Interviewer: What surface of the sulfur carrier protein ThiS, from Castellaniella, does this antibody Fv cover?

The target sequence: MNPDDTNPTPNIITVHVNGQPLTVPAGSSLLQVLTHLTAGAEEVDSGRIATALNGQHIARGLRDQTLLTQGDHITTFEPITGG

The starting Fv: VH: QVQLVQSGAEVKKPGASVKVSCKAFGYIFTLANIHWVRQAPGQGLEWVGWINTQLGRTRYAQKFQGRVTMTRDTSISTAYMELSRLRSDDTAVYYCARSDFETPPMLDSWGQGTMVTVSS VL: DIQMTQSPSSVSASVGDRVTIACQASQYSSNNLNWYQQRPGKAPQLLIYKTSTLQSGVPSRFSGSGSGTDFTLTINSLQPEDFATYYCQQQYKGTFTFGGGTKLEIK

The two are predicted to dock like this:
């Protein structure tokens, strides 16, 4: 908690991206999270990155309507072919 | 009100390093990325790089690879840019700017700028 | 890499005029073209994002349009406070690129 805060912050949830915990606003979409991590939606929208949410593949066109909840696990695939 | 407040002007000799700070107010610091953009006198805007404030992940423009380091201290809501091996053509105003989490990547709030002068 | 070319590099116009500033990308990237206004001695300010959406507080005389690689910023009924330099900016593969700027001088 920031010692200078006198009011509660907005609702926040924790999700995991490739195992890394990430704090995001409640109600965030998968697209928003991916855009935030890549500094832009274009790399995400180019089709180079595939995404699974809790083990289920999420089509690129559904990312902006796929809302995240507390504890969600996001996995991204490609562009890494050799690690 | 969102505000980014930068450290004061710096005068440096060639070969030295400079570290500019950018303190954020009025929002949750870890929910927005911080970008650095410079402007040489009479010239246009040049993107230097960005840092994800929550994870510390960075990306730099190719021109600055190997000379720039961006860091942050989340406990004081402050981002830093350090540029090393300074030369005269690094003389510029250096701006920090944020890209908000819930908006597309755009630089919606800017610091006041920090003049860095590299004099021979 | 993507290059952003603005034209003209400068323009002189009178109060009340309509001014159009062009921005051309060297290749298609996305629909996230942004425009910034920079008044002399001040930091840039976001003016338009996503090609055509006005930032909060921006007067309606400003508009943006375009698609593909060709984008425009239009100022209808130019005002004295619009004296500034205008920059387009696009993101491509995690990097940001600005156009060279267009300086608007008011007669």

Designer: It covers a ThiS strand from Gln20 to Pro25, a helix around His36 and the loop that follows. The heavy chain, HC, lays Leu31, Gln54 and Leu55 along the strand and sets Asn33, Trp50 and Asn52 against the helix, while its Phe101 spans both. The light chain, LC, meets the loop through Gln91 and Tyr92. Numbering is sequential along each chain. All structures and outcomes here are computed predictions, not measurements.

Interviewer: Does HC Trp50 to Phe, with LC Gly94 to Arg, reduce binding?

Designer: Yes, it reduces predicted binding. HC Trp50 lies against target Leu37, Thr38 and Ala39, and the smaller Phe misses Leu37. LC Arg94 settles against target Thr38, which Gly only grazes, but HC Arg57 loses its hydrogen bond to the target backbone. The smaller ring may be responsible, though the edits cannot be separated.

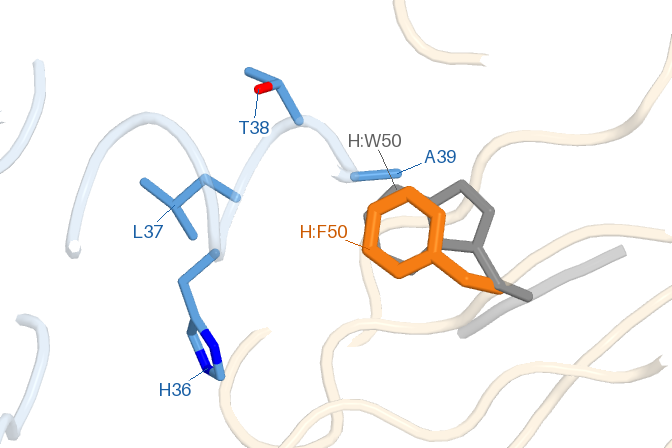
HC Trp50 to Phe, with the old side chain gray, the new one orange and target His36 to Ala39 blue. These views use one predicted model apiece and draw its polar contacts as dashes; only those that persist from model to model count as bonds in the text.

Interviewer: If we introduce LC Ser29 to Pro, should we expect improvement?

Designer: No, expect no meaningful change. Neither residue keeps in contact with ThiS, which probably explains why a rigid proline is tolerated. The starting design remains the baseline.

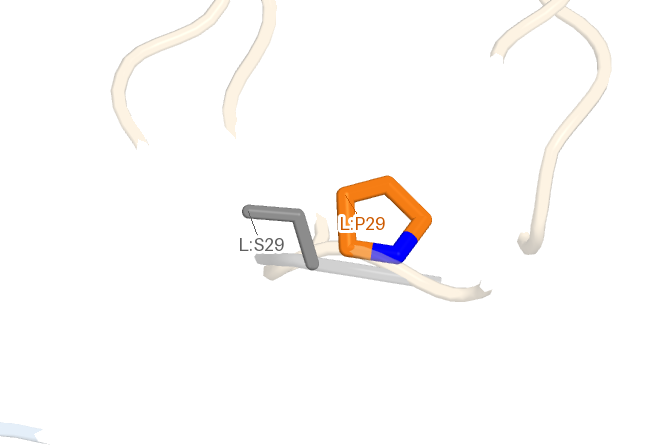
LC Ser29 to Pro, with the old binder laid onto the new pose and no target residue near enough to draw.

Interviewer: How does HC Leu55 to Ser affect affinity?

Designer: Predicted affinity drops sharply. Leu rests on target Gln20 and Leu22, and with Ser the complex has no reliable modelled arrangement. A short, polar side chain presumably cannot cover that partly hydrophobic patch.

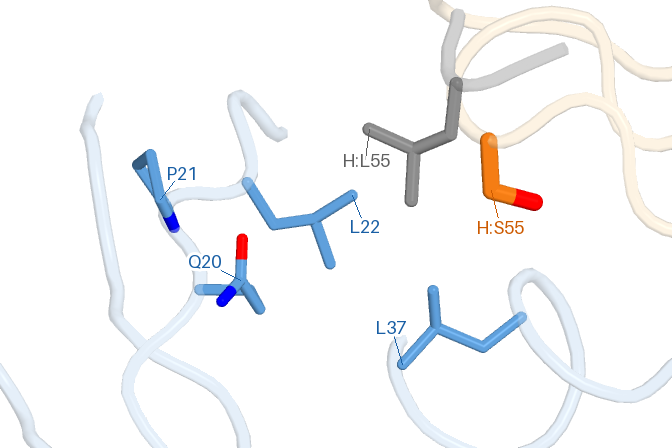
HC Leu55 to Ser beside target Gln20, Leu22 and Leu37.

Interviewer: Summarise the consequence of HC Glu102 to Tyr.

Designer: Enhanced binding is predicted, and this candidate becomes the baseline. Both residues sit against target Pro25, and the only other difference is that HC Ile28 leaves target Thr9. Aromatic rings often stack well on proline, so Tyr plausibly makes more of the same contact than a charged Glu can.

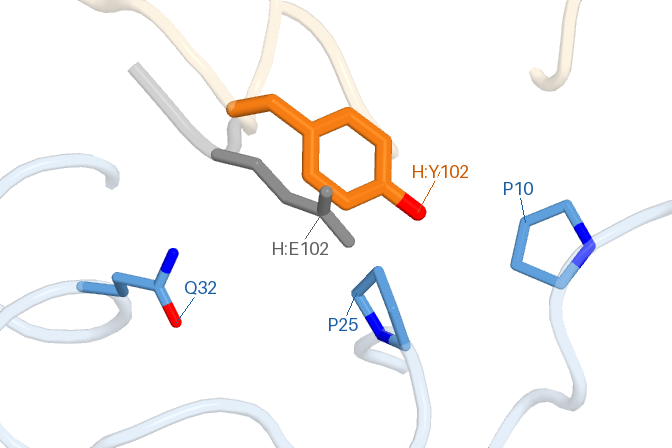
HC Glu102 to Tyr beside target Pro10, Pro25 and Gln32.

Interviewer: Sort HC Leu31 to Asn, with LC Ser29 to Val: stronger, weaker or unchanged?

Designer: A much weaker binder, by prediction. HC Leu31 meets target Pro25 in the baseline, and this candidate cannot be placed with confidence. Since LC Ser29 has no lasting contact, the likelier cause is a polar amide facing that nonpolar ring.

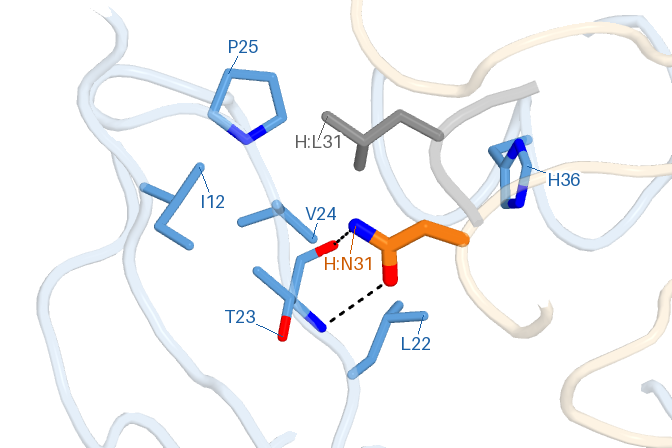
HC Leu31 to Asn beside target Thr23, Val24 and Pro25.

Interviewer: Would HC Asn52 to Asp, with HC Arg59 to Gln, be preferred over the baseline?

Designer: No, the baseline is predicted to bind better. There HC Asn52 brushes target His36 and Leu37, and HC Arg59 brushes target Thr38 and Ala41. Neither replacement holds a contact, and HC Trp50 and Leu55 each lose some packing on the helix. These light contacts may support their neighbours, but neither edit can be singled out.

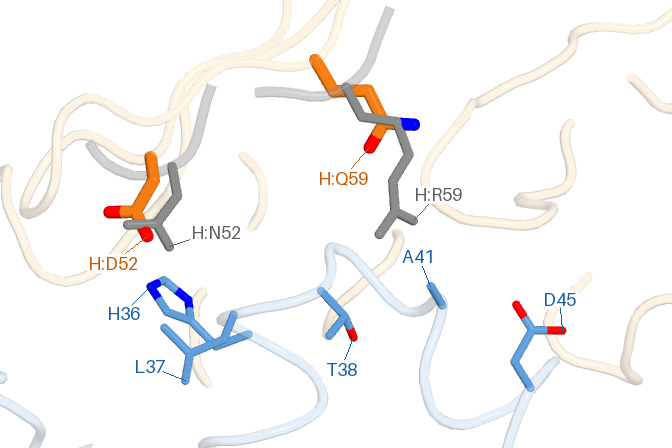
HC Asn52 to Asp and HC Arg59 to Gln beside target His36, Leu37, Thr38 and Ala41.

Interviewer: Does HC Gln54 to Asp reduce binding?

Designer: Yes, modelled binding falls. Asp keeps the packing on target Leu22 and the hydrogen bond to the target Thr23 backbone, but no longer lies against Thr23, which HC Leu31 now touches. That small rearrangement does not clearly explain the decline.

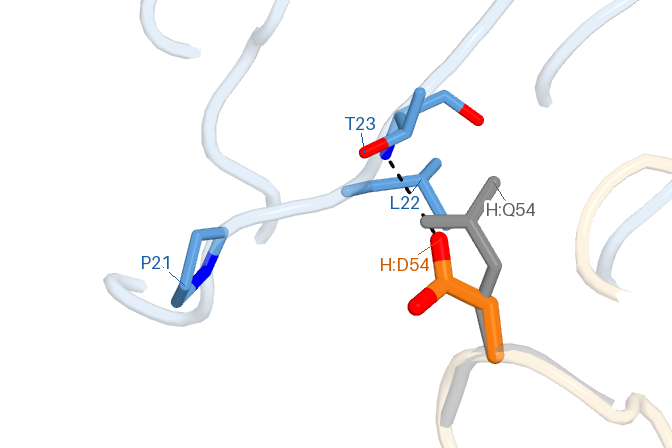
HC Gln54 to Asp beside target Leu22 and Thr23, with the old binder laid onto the new pose.

Interviewer: Should we expect HC Arg57 to Val to improve the binder?

Designer: No, expect about the same binding. In this baseline Arg only skims target Leu37, so there seems little to lose when Val falls out of contact.

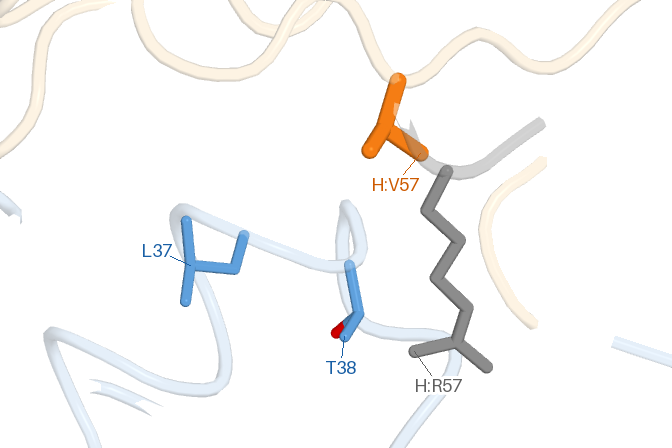
HC Arg57 to Val beside target Leu37 and Thr38.

Interviewer: Evaluate HC Ala32 to Ser together with HC Gln54 to Trp.

Designer: Computed affinity decreases greatly. HC Ala32 scarcely reaches target His36, whereas HC Gln54 fits against target Leu22 and Thr23 and bonds to the backbone there. A bulky indole may not fit along the strand, but with paired edits and no dependable pose, that is conjecture.

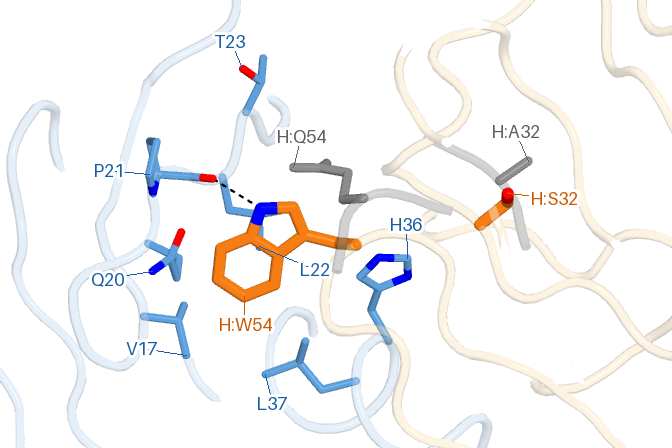
HC Gln54 to Trp and HC Ala32 to Ser beside target Leu22, Thr23 and His36.

Interviewer: What is the consequence of HC Ile28 to Leu with HC Leu31 to Phe?

Designer: Essentially unaltered binding is predicted, so the baseline stays. HC Leu28 reaches target Pro10, where Ile has no stable contact. HC Phe31 keeps target Pro25 and adds Ile12, Thr23 and Val24, while HC Leu55 loses target Leu37. A large hydrophobe appears acceptable at HC position 31, but touching more residues brings no net gain.

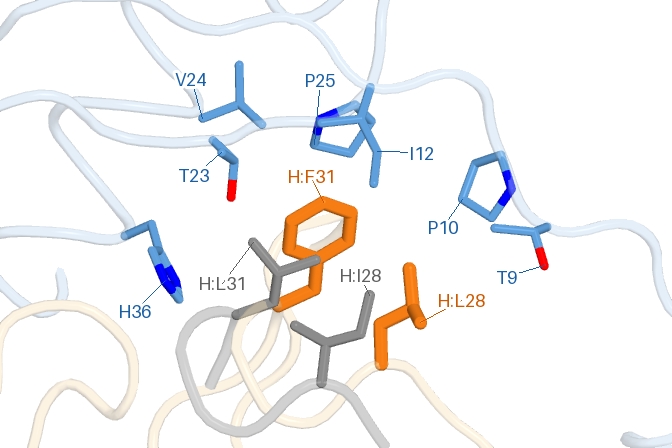
HC Leu31 to Phe and HC Ile28 to Leu beside target Pro10, Ile12 and Pro25.

Interviewer: Where does HC Leu31 to Gly belong: stronger, weaker or unchanged?

Designer: Far weaker, in the prediction. Gly removes the side chain that meets target Pro25, and no convincing pose emerges. Lost packing is a likely cause, perhaps compounded by a more flexible loop.

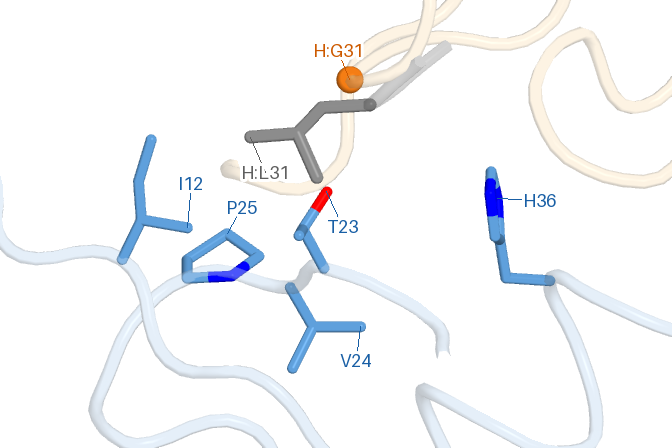
HC Leu31 to Gly beside target Thr23, Val24 and Pro25.

Interviewer: Would HC Leu55 to Ser be preferred now that the baseline carries HC Tyr102?

Designer: No, the baseline has better predicted binding. This time the candidate can be placed, and Ser holds none of Leu's contacts with target Gln20, Leu22 and Leu37, again suggesting a need for hydrophobic bulk. LC Lys93 also comes near target Arg48, a potentially repulsive pairing.

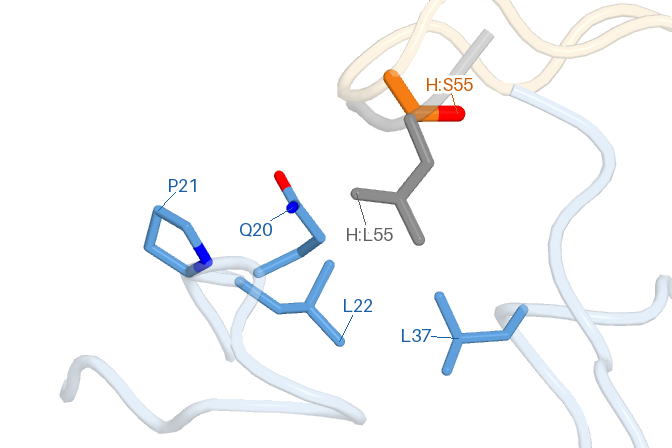
HC Leu55 to Ser beside target Gln20, Leu22 and Leu37.

Interviewer: Does HC Leu31 to Val reduce binding?

Designer: Yes, predicted binding falls steeply, leaving no trustworthy pose. Val is hydrophobic too, but it is shorter and branches next to the backbone. Covering target Pro25 seems to require reach as well as a nonpolar surface.

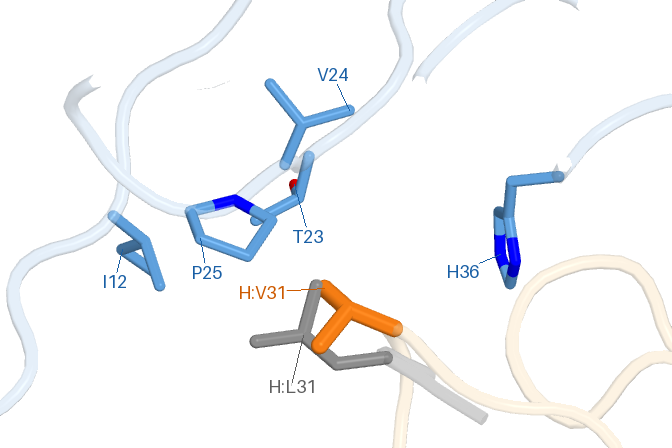
HC Leu31 to Val beside target Thr23, Val24 and Pro25.

Interviewer: If we introduce HC Asn33 to Arg and LC Phe96 to Leu, should the binder improve?

Designer: No, expect a decline. Asn hydrogen-bonds to the backbone of target His36, and Arg extends this to Thr35 and Thr38. However, the pose shifts, taking HC Leu55 off target Gln20 and LC Gln91 off target Gly40. LC Leu96 also loses Phe's faint contact with target Ala39. The added bonds may not repay the disturbed fit, whichever edit causes it.

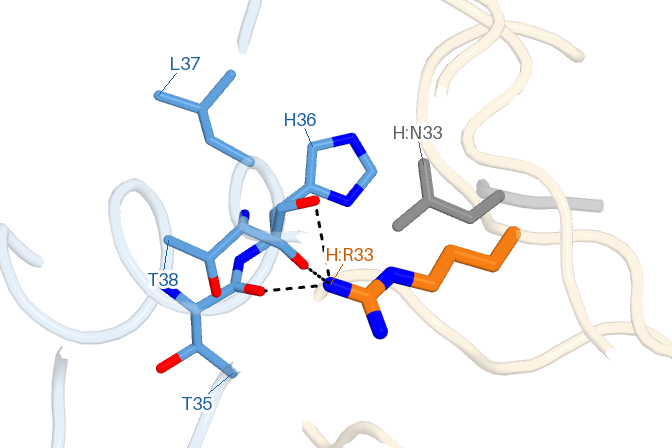
HC Asn33 to Arg beside target Thr35, His36 and Thr38.

Interviewer: Evaluate HC Pro105 to Ala with LC Thr51 to Ala.

Designer: Predicted affinity increases, and both edits join the baseline. HC Ala105 only grazes target Ala39, where Pro rests against it, but neighbouring HC Pro104 now meets target His36. HC Leu55 loses target Gln20 and Leu37, and LC position 51 stays out of contact. Removing a proline may let the loop settle onto the helix, though an indirect LC contribution remains possible.

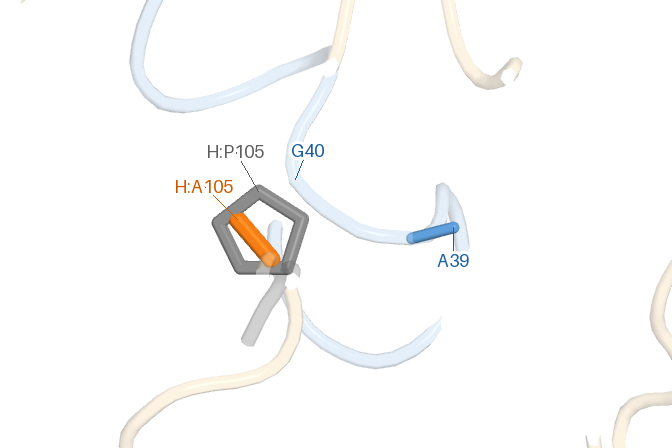
HC Pro105 to Ala beside target Ala39 and Gly40.

Interviewer: Summarise the consequence of HC Gln54 to Asp on this baseline.

Designer: Enhanced binding is predicted, so Asp is carried forward. It retains target Leu22 and the bond to the Thr23 backbone, while giving up Gln's bond to that threonine's side chain. HC Leu55 regains target Leu37, and HC Pro104 adds target Ala39. The same edit fares worse on the earlier baseline, so its value probably depends on how the surrounding loops sit.

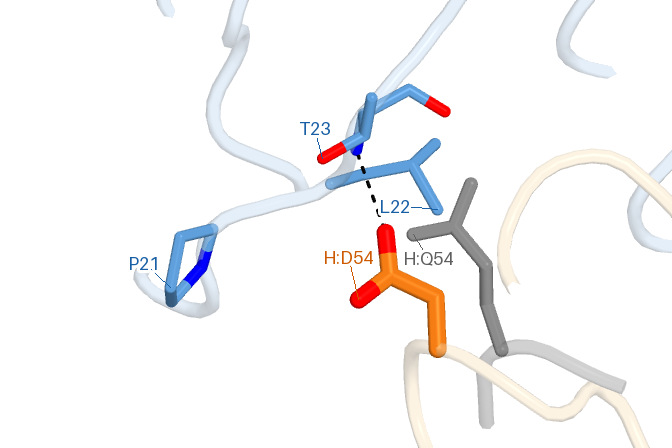
HC Gln54 to Asp beside target Pro21, Leu22 and Thr23.

Interviewer: Would HC Arg59 to Leu, with LC Gln91 to Met, be preferred?

Designer: No, the baseline is predicted to bind far better. There HC Arg59 hydrogen-bonds to the backbone of target Thr81, and LC Gln91 to that of target Gly40, while also touching Ala41. Leu loses contact and Met keeps only packing on Gly40. Neither side chain can donate a hydrogen bond, which plausibly explains their joint cost.

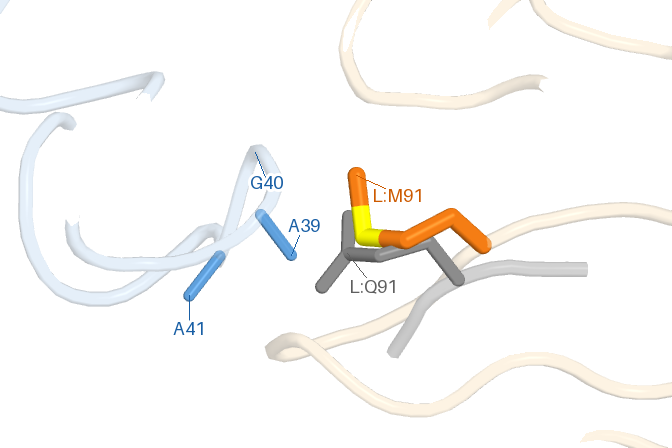
LC Gln91 to Met beside target Ala39, Gly40 and Ala41.

Interviewer: Which design comes out best overall?

Designer: The one combining HC Glu102 to Tyr, HC Pro105 to Ala, LC Thr51 to Ala and HC Gln54 to Asp. Its predicted binding is far better than the starting design's, with moderate confidence in the interface.

Its sequence: VH: QVQLVQSGAEVKKPGASVKVSCKAFGYIFTLANIHWVRQAPGQGLEWVGWINTDLGRTRYAQKFQGRVTMTRDTSISTAYMELSRLRSDDTAVYYCARSDFYTPAMLDSWGQGTMVTVSS VL: DIQMTQSPSSVSASVGDRVTIACQASQYSSNNLNWYQQRPGKAPQLLIYKASTLQSGVPSRFSGSGSGTDFTLTINSLQPEDFATYYCQQQYKGTFTFGGGTKLEIK

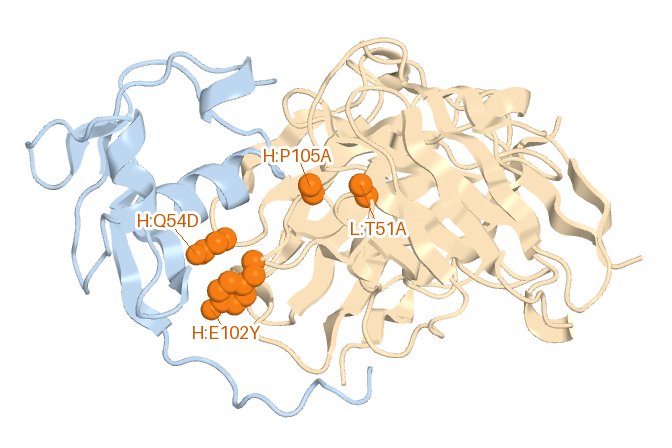
The final complex, with ThiS pale blue, the binder pale orange and side chains that differ from the start as orange spheres.

Interviewer: What does this target want from a binder?

Designer: Along the strand, the predictions favor sizeable hydrophobes: Leu at HC position 55, and Leu or perhaps Phe at HC position 31. They favor Tyr over Glu at HC position 102, against target Pro25. Beside it, HC Phe101 bridges strand and helix, although no edit tests it.

Around the helix and loops, the favored design packs with HC Trp50 and Pro104 and hydrogen-bonds through HC Asn33, Asn52 and Arg59 and LC Gln91. The evidence for these comes from contacts and paired edits. HC position 54 suits a modest polar side chain, with Asp preferred only once both alanine edits are present.

The predictions argue against short or polar residues at HC positions 31 and 55. More tentatively, they argue against bulk at HC positions 33 and 54, and against nonpolar replacements for HC Arg59 and LC Gln91, which bond to the target's backbone.